Engineer: What surface does the nanobody cover on this target, a putative zinc ribbon domain-containing protein from Butyricicoccus pullicaecorum?

Analyst: A helical face near the C-terminus, together with nearby loops and the N-terminal stretch. Every structure and binding outcome here is a prediction, with no measurement behind it.

Engineer: The target sequence is: MQPMKFCQSCRLPLVPQVQGTEADGSKSESYCMYCYQNGAFTEELTMEDMITRRAPVFANSNPDMTIQEAFDLLHELLPKLERWKTIG

The starting nanobody is: QVQLQESGGGLVQAGGSLRLSCAASGSSFEQNSNTWYRQAPGKQREWVATMTSNGKTYYASSVEGRFTLSRDNAKNTVYLQMNSLKPEDTAVYYCNLLDHSGEYWGQGTQVTVSS

Computed backbone of the complex, before any changes:
């Protein structure tokens, strides 16, 4: 059983139905279709903007989690994803 | 190389308890987040619980009040204490560590809860 993957931009669970596309049309192994199509990100936004957008949706998926808790958790998770981590 | 080793799974009667362990090498739970996921046969992987680097814990509603995360920084090991187990908790449990270099998974440990 392969480990489950997550979108390396927004942390959405990366199941086949939501995979993005590479420039050649193949399914992305790294990014969801809301973040990544045709080999490019669909939006240029800051990590903070992504967290702000994502936190309400994350909280809605986890009914005992407040939006503030989702915001705090995403601040822990997103900086380590491929899109947002520092190239060094 | 980051490596995760889960242990502590097994067969237990409903109402019983198990403690899962996940020991890490090559990276640190003290500086990074730990998440547990589980997957039952024929079902999608389900988030169970997360401990952030600052020690805050978050739980799925299906396990809150019954499962508790803890961490031993000296042993670089996280624990999932699972109490009041139910047959629906039956799954392979996977330990996850996310650091700045990548996301790492253990091999999984089977938990089976019989009625």
């Amino acid at each position: 059983m392969q480990p489950m993957k997550f979108c390396q931009s927004c942390r959405l669970p990366l199941v086949p139905q939501v995979q993005g596309t590479e420039a050649d049309g193949s399914k992305s192994e790294s990014y969801c279709m809301y973040c990544y199509q045709n080999g490019a990100f669909t939006e240029e936004l800051t990590m903070e903007d992504m967290i702000t957008r994502r936190a309400p949706v994350f909280a809605n998926s986890n009914p005992d989690m407040t939006i503030q808790e989702a915001f705090d958790l995403l601040h822990e998770l997103l900086p380590k994803l491929e899109r947002w981590k520092t190239i060094g | 190389q980051v490596q995760l080793q889960e242990s502590g799974g097994g067969l237990v009667q409903a109402g019983g308890s198990l403690r899962l362990s996940c020991a890490a090498s090559g990276s640190s739970f003290e500086q990074n987040s730990n998440t547990w996921y589980r997957q039952a046969p024929g079902k999608q992987r389900e988030w169970v619980a997360t401990m952030t680097s600052n020690g805050k814990t978050y739980y799925a509603s299906s396990v809150e009040g019954r499962f508790t995360l803890s961490r031993d920084n000296a042993k670089n090991t996280v624990y999932l204490q699972m109490n009041s187990l139910k047959p629906e908790d039956t799954a392979v449990y996977y330990c996850n560590l996310l650091d700045h270099s990548g996301e790492y998974w253990g091999q999984g440990t089977q938990v089976t809860v019989s009625s």

Numbering is sequential along each chain, with no antibody scheme. Each trial mutates the binder and is compared with the parent sequence, the best so far.

Is E103V in CDR3 favourable for binding? The starting design has no reliable pose, so Glu103 has no contacts to go on.

Analyst: No, it is predicted to be unfavourable. The valine variant has no reliable pose either, so contacts cannot explain the result.

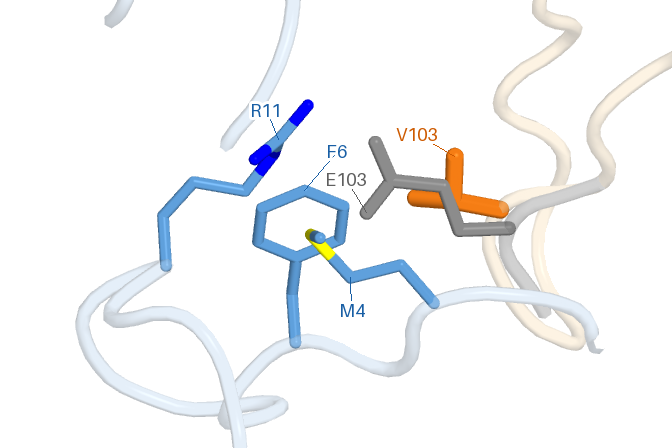
E103V near target Met4, Phe6 and Arg11, with the old side chain gray, the new one orange and target residues blue. In every panel, a dashed line is a polar contact in that particular model; the discussion ignores those that don't recur across predictions.

Engineer: Ser33 in CDR1 likewise has no dependable contacts. Is binding with S33A tighter, looser or the same?

Analyst: Tighter, in the prediction. The binder now settles into a pose, with Ala33 against target Glu76. A small nonpolar group may sit against the helix more easily than a hydroxyl that needs a partner. S33A enters the parent sequence.

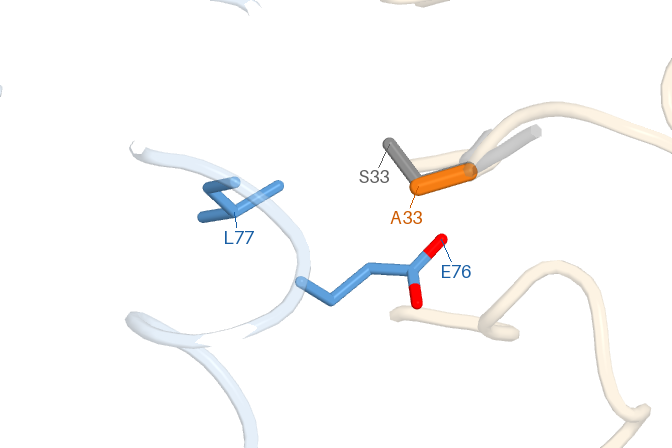
S33A with target Glu76 and Leu77.

Engineer: Tyr58 in CDR2 rests on target Glu69 and Leu73, while Glu103 touches target Phe6 and forms a salt bridge with Arg11. What do Y58F and E103D do together?

Analyst: They enhance predicted binding, and both are kept. Phe58 touches only Glu69, and the shorter Asp103 retains both the Phe6 contact and the salt bridge. The contacts reveal no clear reason for the gain.

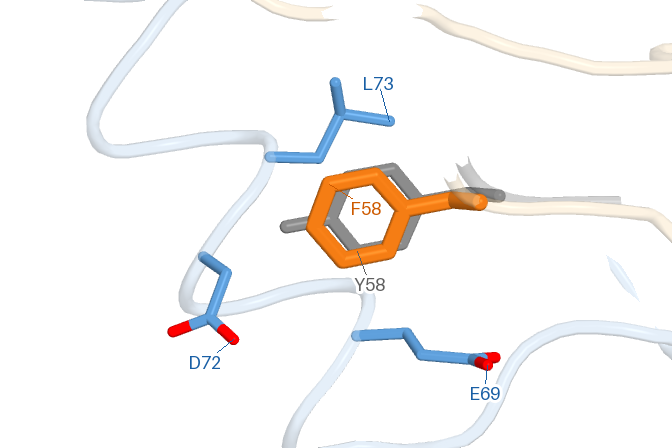
Y58F with target Glu69, Asp72 and Leu73.

Engineer: Asn32 in CDR1 hydrogen-bonds to target Lys80, and Phe58 lies on Glu69. Do N32R and F58L cost us anything?

Analyst: Yes, a great deal of predicted binding is lost, and the pose becomes uncertain. Arginine may be repelled by Lys80, and leucine lacks the flat ring, but this trial cannot separate the effects.

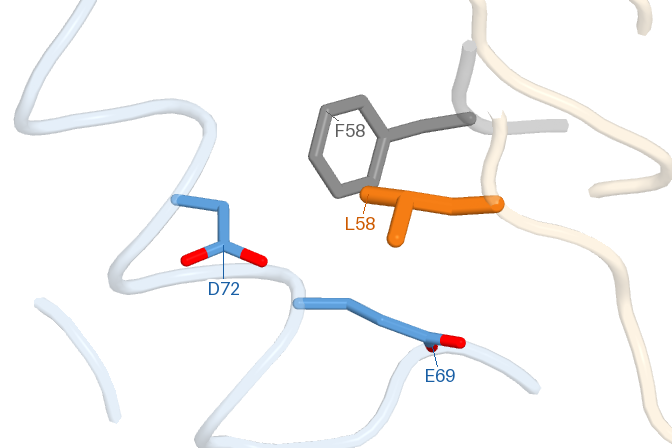
F58L with target Glu69 and Asp72.

Engineer: Gly102 has no consistent contact, and Asp103 meets target Phe6 and Arg11. Is G102Y with D103S an improvement over the parent sequence?

Analyst: Yes, a predicted improvement, and both carry forward. Tyr102 lies against target Lys5, and its backbone bonds to Arg11. Ser103 gives up the salt bridge, keeps Phe6 and pairs its backbone with that of target Met4.

The pose shifts too. Binder Tyr37 bonds to target Asn62, binder Trp47 meets target Asp64, and the backbone of binder Asp99 bonds to Arg11. Binder Asn32, Gln39 and Arg45 lose their contacts with target Lys80, Met1 and Met4, respectively. The pair plausibly seats CDR3 better along the N-terminal stretch.

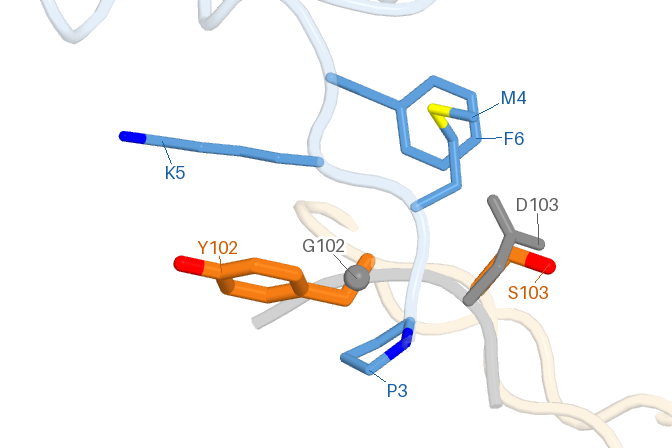
G102Y and D103S with target Pro3, Met4, Lys5 and Phe6.

Engineer: In CDR3, Leu98 touches target Leu73 and Leu77. His100 touches target Leu77 and Lys80, and its backbone bonds to Arg11. Are L98M and H100Q likely to strengthen binding?

Analyst: No, they are predicted to weaken it. Met98 keeps only Leu77, and Gln100 only Lys80. Binder Gln31 gains a backbone bond to Lys80, but that apparently cannot offset the thinner hydrophobic packing and the lost Arg11 bond.

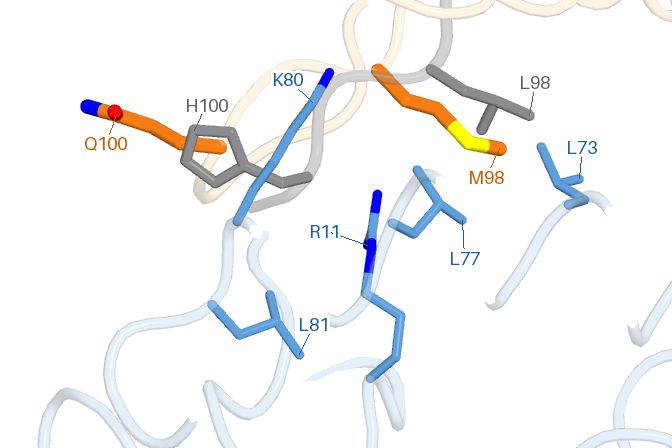
L98M and H100Q with target Arg11, Leu73, Leu77 and Lys80.

Engineer: Phe58 still rests on target Glu69. Is F58L favourable on its own?

Analyst: No, the prediction is unfavourable. Leu58 still touches Glu69, and binder Trp47 joins it. Binder Gln31 and Ser62 even gain bonds to target Lys80 and Asp64, respectively. The contacts don't explain the loss, though a ring may cover this spot better.

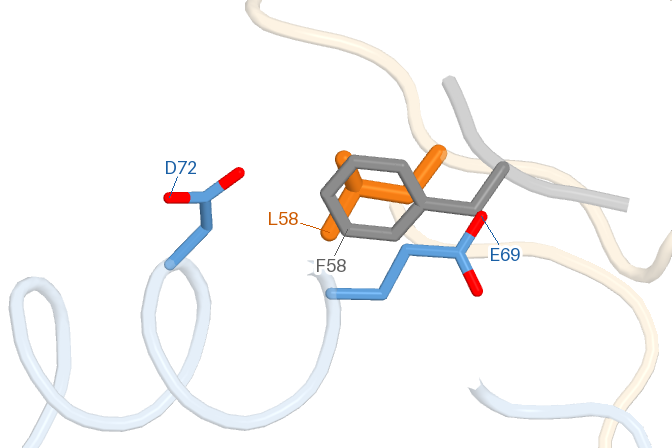
F58L with target Glu69 and Asp72.

Engineer: Leu98 sits on target Leu73 and Leu77, and Tyr102 contacts target Lys5 and Arg11. What is the verdict on L98Y with Y102P?

Analyst: Much looser predicted binding, with no dependable pose. Tyrosine may crowd the target leucines, while proline removes an aromatic ring and constrains the backbone. Either could be responsible.

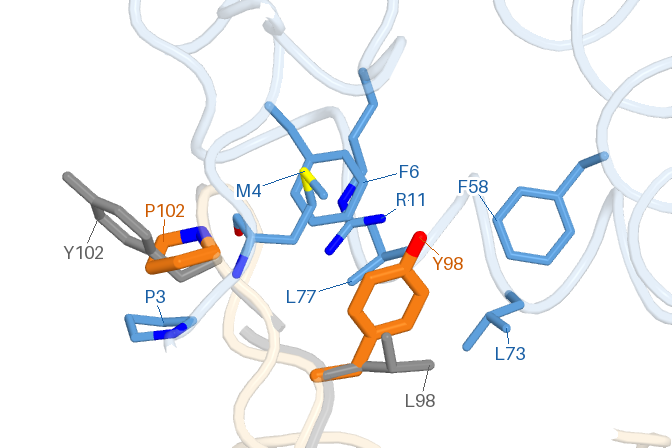
L98Y and Y102P with target Met4, Phe6, Arg11, Leu73 and Leu77.

Engineer: What does Y102V alone do, replacing the ring that lies on target Lys5?

Analyst: It severely impairs predicted binding, and no reliable pose remains. So position 102 matters in its own right. A broad ring can lie along lysine's hydrocarbon stem, which short, branched valine probably cannot do as well.

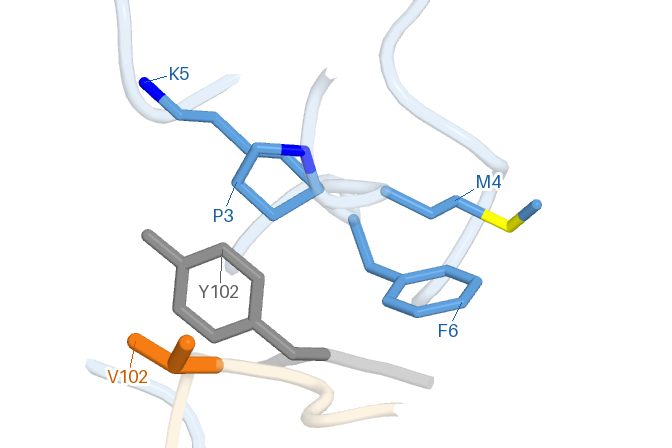
Y102V with target Pro3, Met4, Lys5 and Phe6.

Engineer: Ala33 now bonds through its backbone to target Glu76, and His100 contacts Arg11, Leu77 and Lys80. Is there a cost to A33H with H100F?

Analyst: Yes, a large predicted loss, and the binder can no longer be placed reliably. Both mutations add bulk beside the helix, so crowding at either site is plausible.

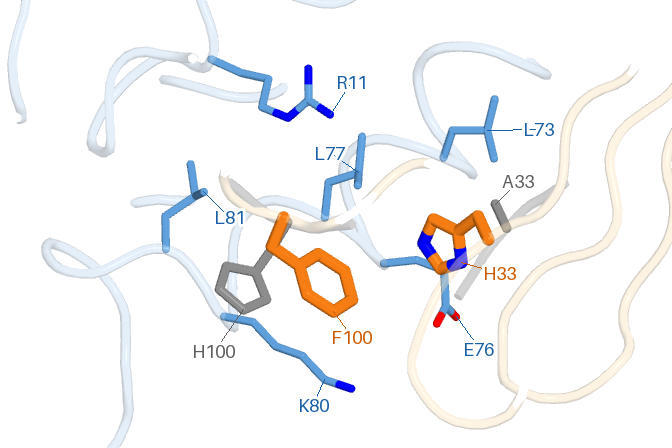
A33H and H100F with target Arg11, Glu76, Leu77 and Lys80.

Engineer: Does F58Y, restoring the hydroxyl to the ring on target Glu69, improve on the parent sequence?

Analyst: No, it is a predicted step backward. Tyr58 keeps Glu69 and adds packing and a hydrogen bond with target Asp72, and the Gln31 bond to Lys80 appears. However, binder Lys56 loses its salt bridge to Asp72. The hydroxyl may displace a better partner.

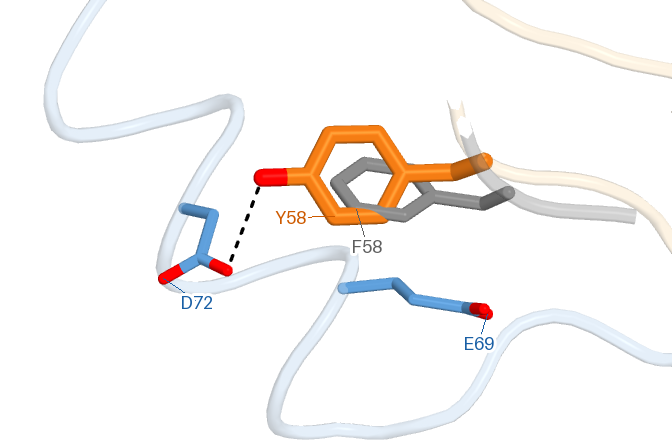
F58Y with target Glu69 and Asp72.

Engineer: His100 lies against target Leu77 and Lys80, with its backbone bonded to Arg11. Is H100Y likely to strengthen binding?

Analyst: No, weaker binding is expected. Tyr100 keeps Arg11 and Lys80 but trades Leu77 for target Leu81. The larger ring may not fit close to Leu77.

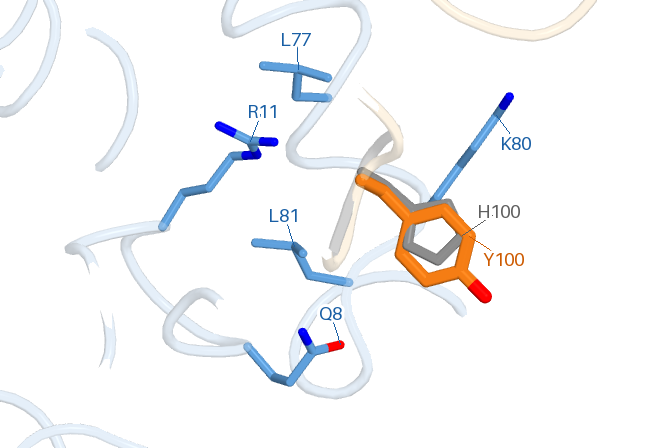
H100Y with target Arg11, Leu77, Lys80 and Leu81.

Engineer: Lys56 in CDR2 pairs with target Asp72, and Leu98 covers Leu73 and Leu77. Are K56N and L98D favourable?

Analyst: No, they are predicted to be strongly unfavourable, leaving no trustworthy pose. Asparagine cannot form the salt bridge, and aspartate brings a charge to a hydrophobic patch. Both could hurt.

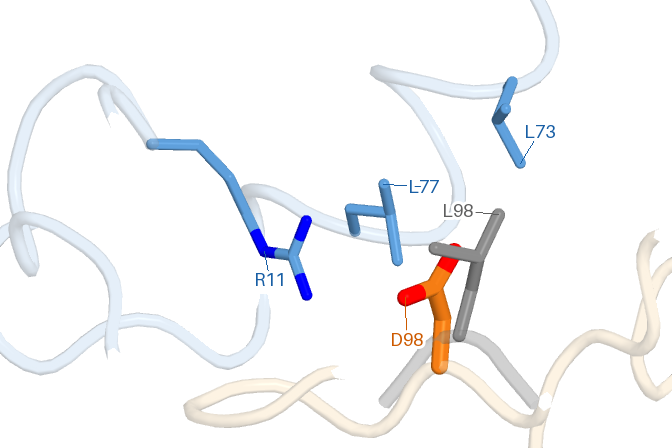
L98D with target Arg11, Leu73 and Leu77.

Engineer: Ala33 bonds to target Glu76, which Thr52 in CDR2 only grazes. Do A33K and T52R make binding tighter or looser?

Analyst: Far looser in the prediction, with the pose unresolved. Positive charges might seem suited to this acidic stretch, but there may be no room for such long side chains.

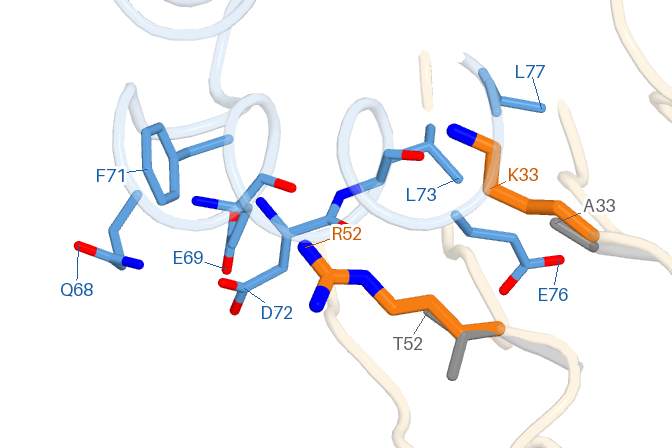
A33K and T52R with target Glu69, Asp72, Leu73 and Glu76.

Engineer: Ser53 in CDR2 bonds to target Glu76 through backbone and side chain. His100 still meets Arg11, Leu77 and Lys80. What do S53T and H100S do?

Analyst: They enhance predicted binding and join the parent sequence. Thr53 preserves the bonds and adds packing on Glu76. Ser100 keeps Arg11 and Leu77 and bonds to Leu77's backbone, though it leaves Lys80, to which binder Gln31 now bonds. Threonine's extra methyl or the smaller residue at 100 could each improve the fit.

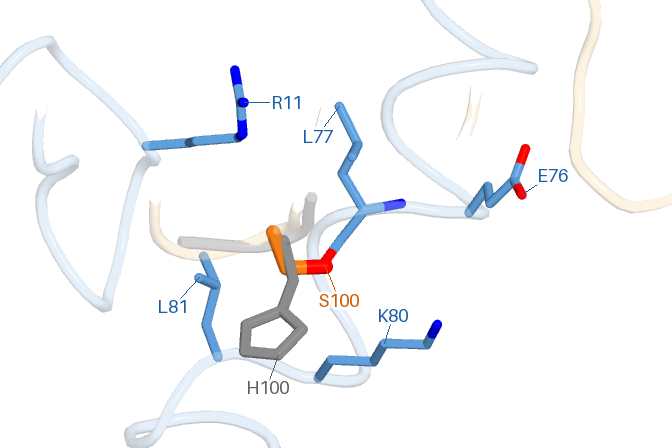
H100S with target Arg11, Leu77, Lys80 and Leu81.

Engineer: Ser100 touches target Leu77 and bonds to its backbone and to Arg11. Does S100A cost us anything?

Analyst: No, it gains predicted binding and is kept. Ala100 lacks the hydroxyl bond, but retains the Arg11 backbone bond and nestles against both Leu77 and Lys80. A small nonpolar side chain seems to suit this niche best.

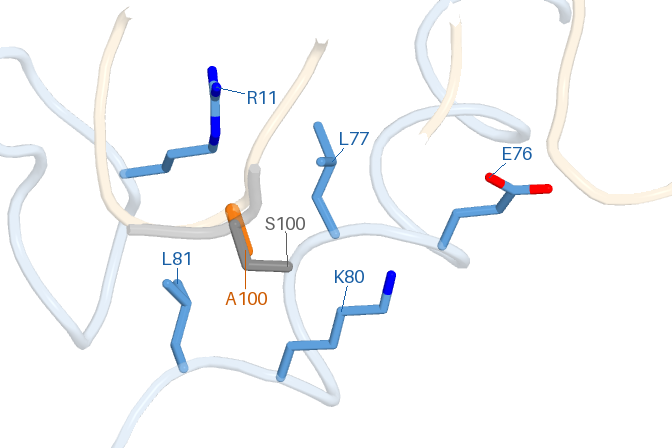
S100A with target Arg11, Leu77, Lys80 and Leu81.

Engineer: The backbone of Asp99 bonds to target Arg11. Ser101 pairs its backbone with target Phe6 and hydrogen-bonds to Gln8. Is D99V with S101I an improvement?

Analyst: No, it is a large predicted step backward, without a reliable pose. Isoleucine has no hydroxyl to offer Gln8, and these branched, nonpolar residues may distort the loop that presents the backbone bonds.

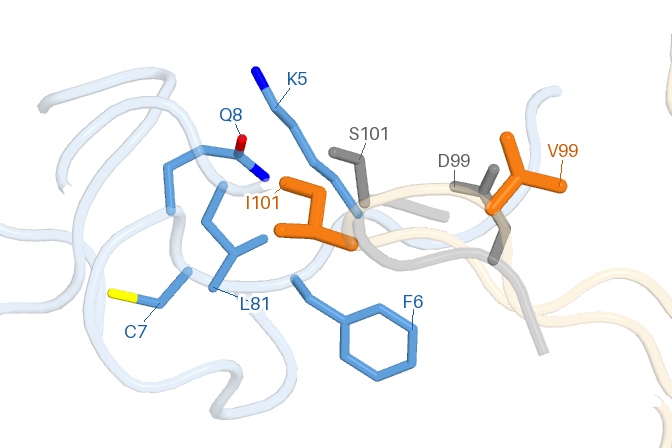
D99V and S101I with target Lys5, Phe6 and Gln8.

Engineer: Thr52 now rests on target Glu76, and Ser101 bonds to Phe6 and Gln8. Are T52F and S101R likely to strengthen binding?

Analyst: No, they are predicted to weaken it greatly. Phe52 spreads over Asp72, Leu73 and Glu76, and binder Trp105 reaches target Met1. Arg101 keeps the Phe6 pairing and forms a salt bridge with target Glu82, but only packs against Gln8 and sits near the like-charged Lys5. Binder Thr50 loses Leu73, and Ala100 loses Leu77. Bulk and repulsion may outweigh the new contacts.

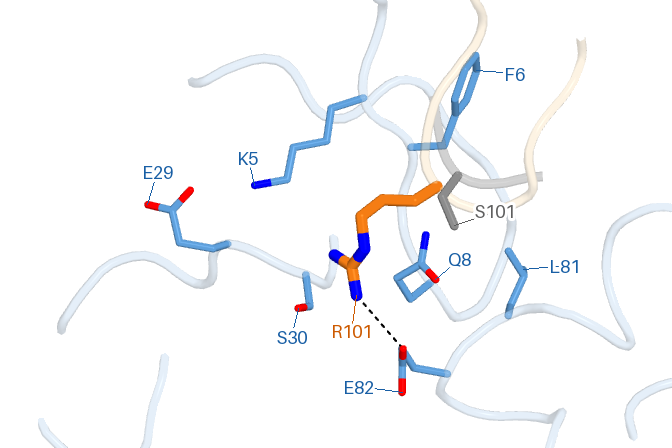
S101R with target Lys5, Phe6, Gln8 and Glu82.

Engineer: Which design comes out best overall?

Analyst: The one carrying S33A, S53T, Y58F, H100A, G102Y and E103S. Its predicted binding is far better than that of the start, and its modelled interface is well defined.

Its sequence is: QVQLQESGGGLVQAGGSLRLSCAASGSSFEQNANTWYRQAPGKQREWVATMTTNGKTFYASSVEGRFTLSRDNAKNTVYLQMNSLKPEDTAVYYCNLLDASYSYWGQGTQVTVSS

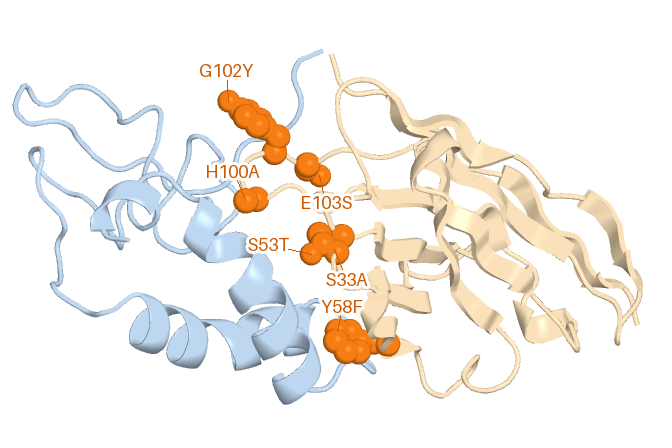
The final complex, with the target pale blue, the binder pale orange and side chains that differ from the start as orange spheres.

Engineer: What does this target want from a binder?

Analyst: Along the helix, the predictions favor a close fit. That means binder Leu98 on target Leu73 and Leu77, a small nonpolar Ala100 against Leu77 and Lys80, and compact residues at 33, 52 and 53 near Glu76, with Thr53 hydrogen-bonding to it. Binder Phe58 covers Glu69 and Leu73 while leaving Asp72 to the positive Lys56.

Along the N-terminal stretch, they favor CDR3 backbone bonds, from positions 99 and 100 to target Arg11, Ser101 to Phe6 and Ser103 to Met4, with an aromatic Tyr102 over Pro3 and Lys5. Binder framework residues Tyr37, Trp47, Ala60 and Ser61 hold the target loop from Asn62 to Met65.

They disfavor leucine or tyrosine at 58, a large ring at 100 and loss of the ring at 102. On the weaker evidence of paired mutations, they also disfavor bulk at 33, 52 or 101 and replacing Leu98. Extra contacts alone are no guarantee of better predicted binding.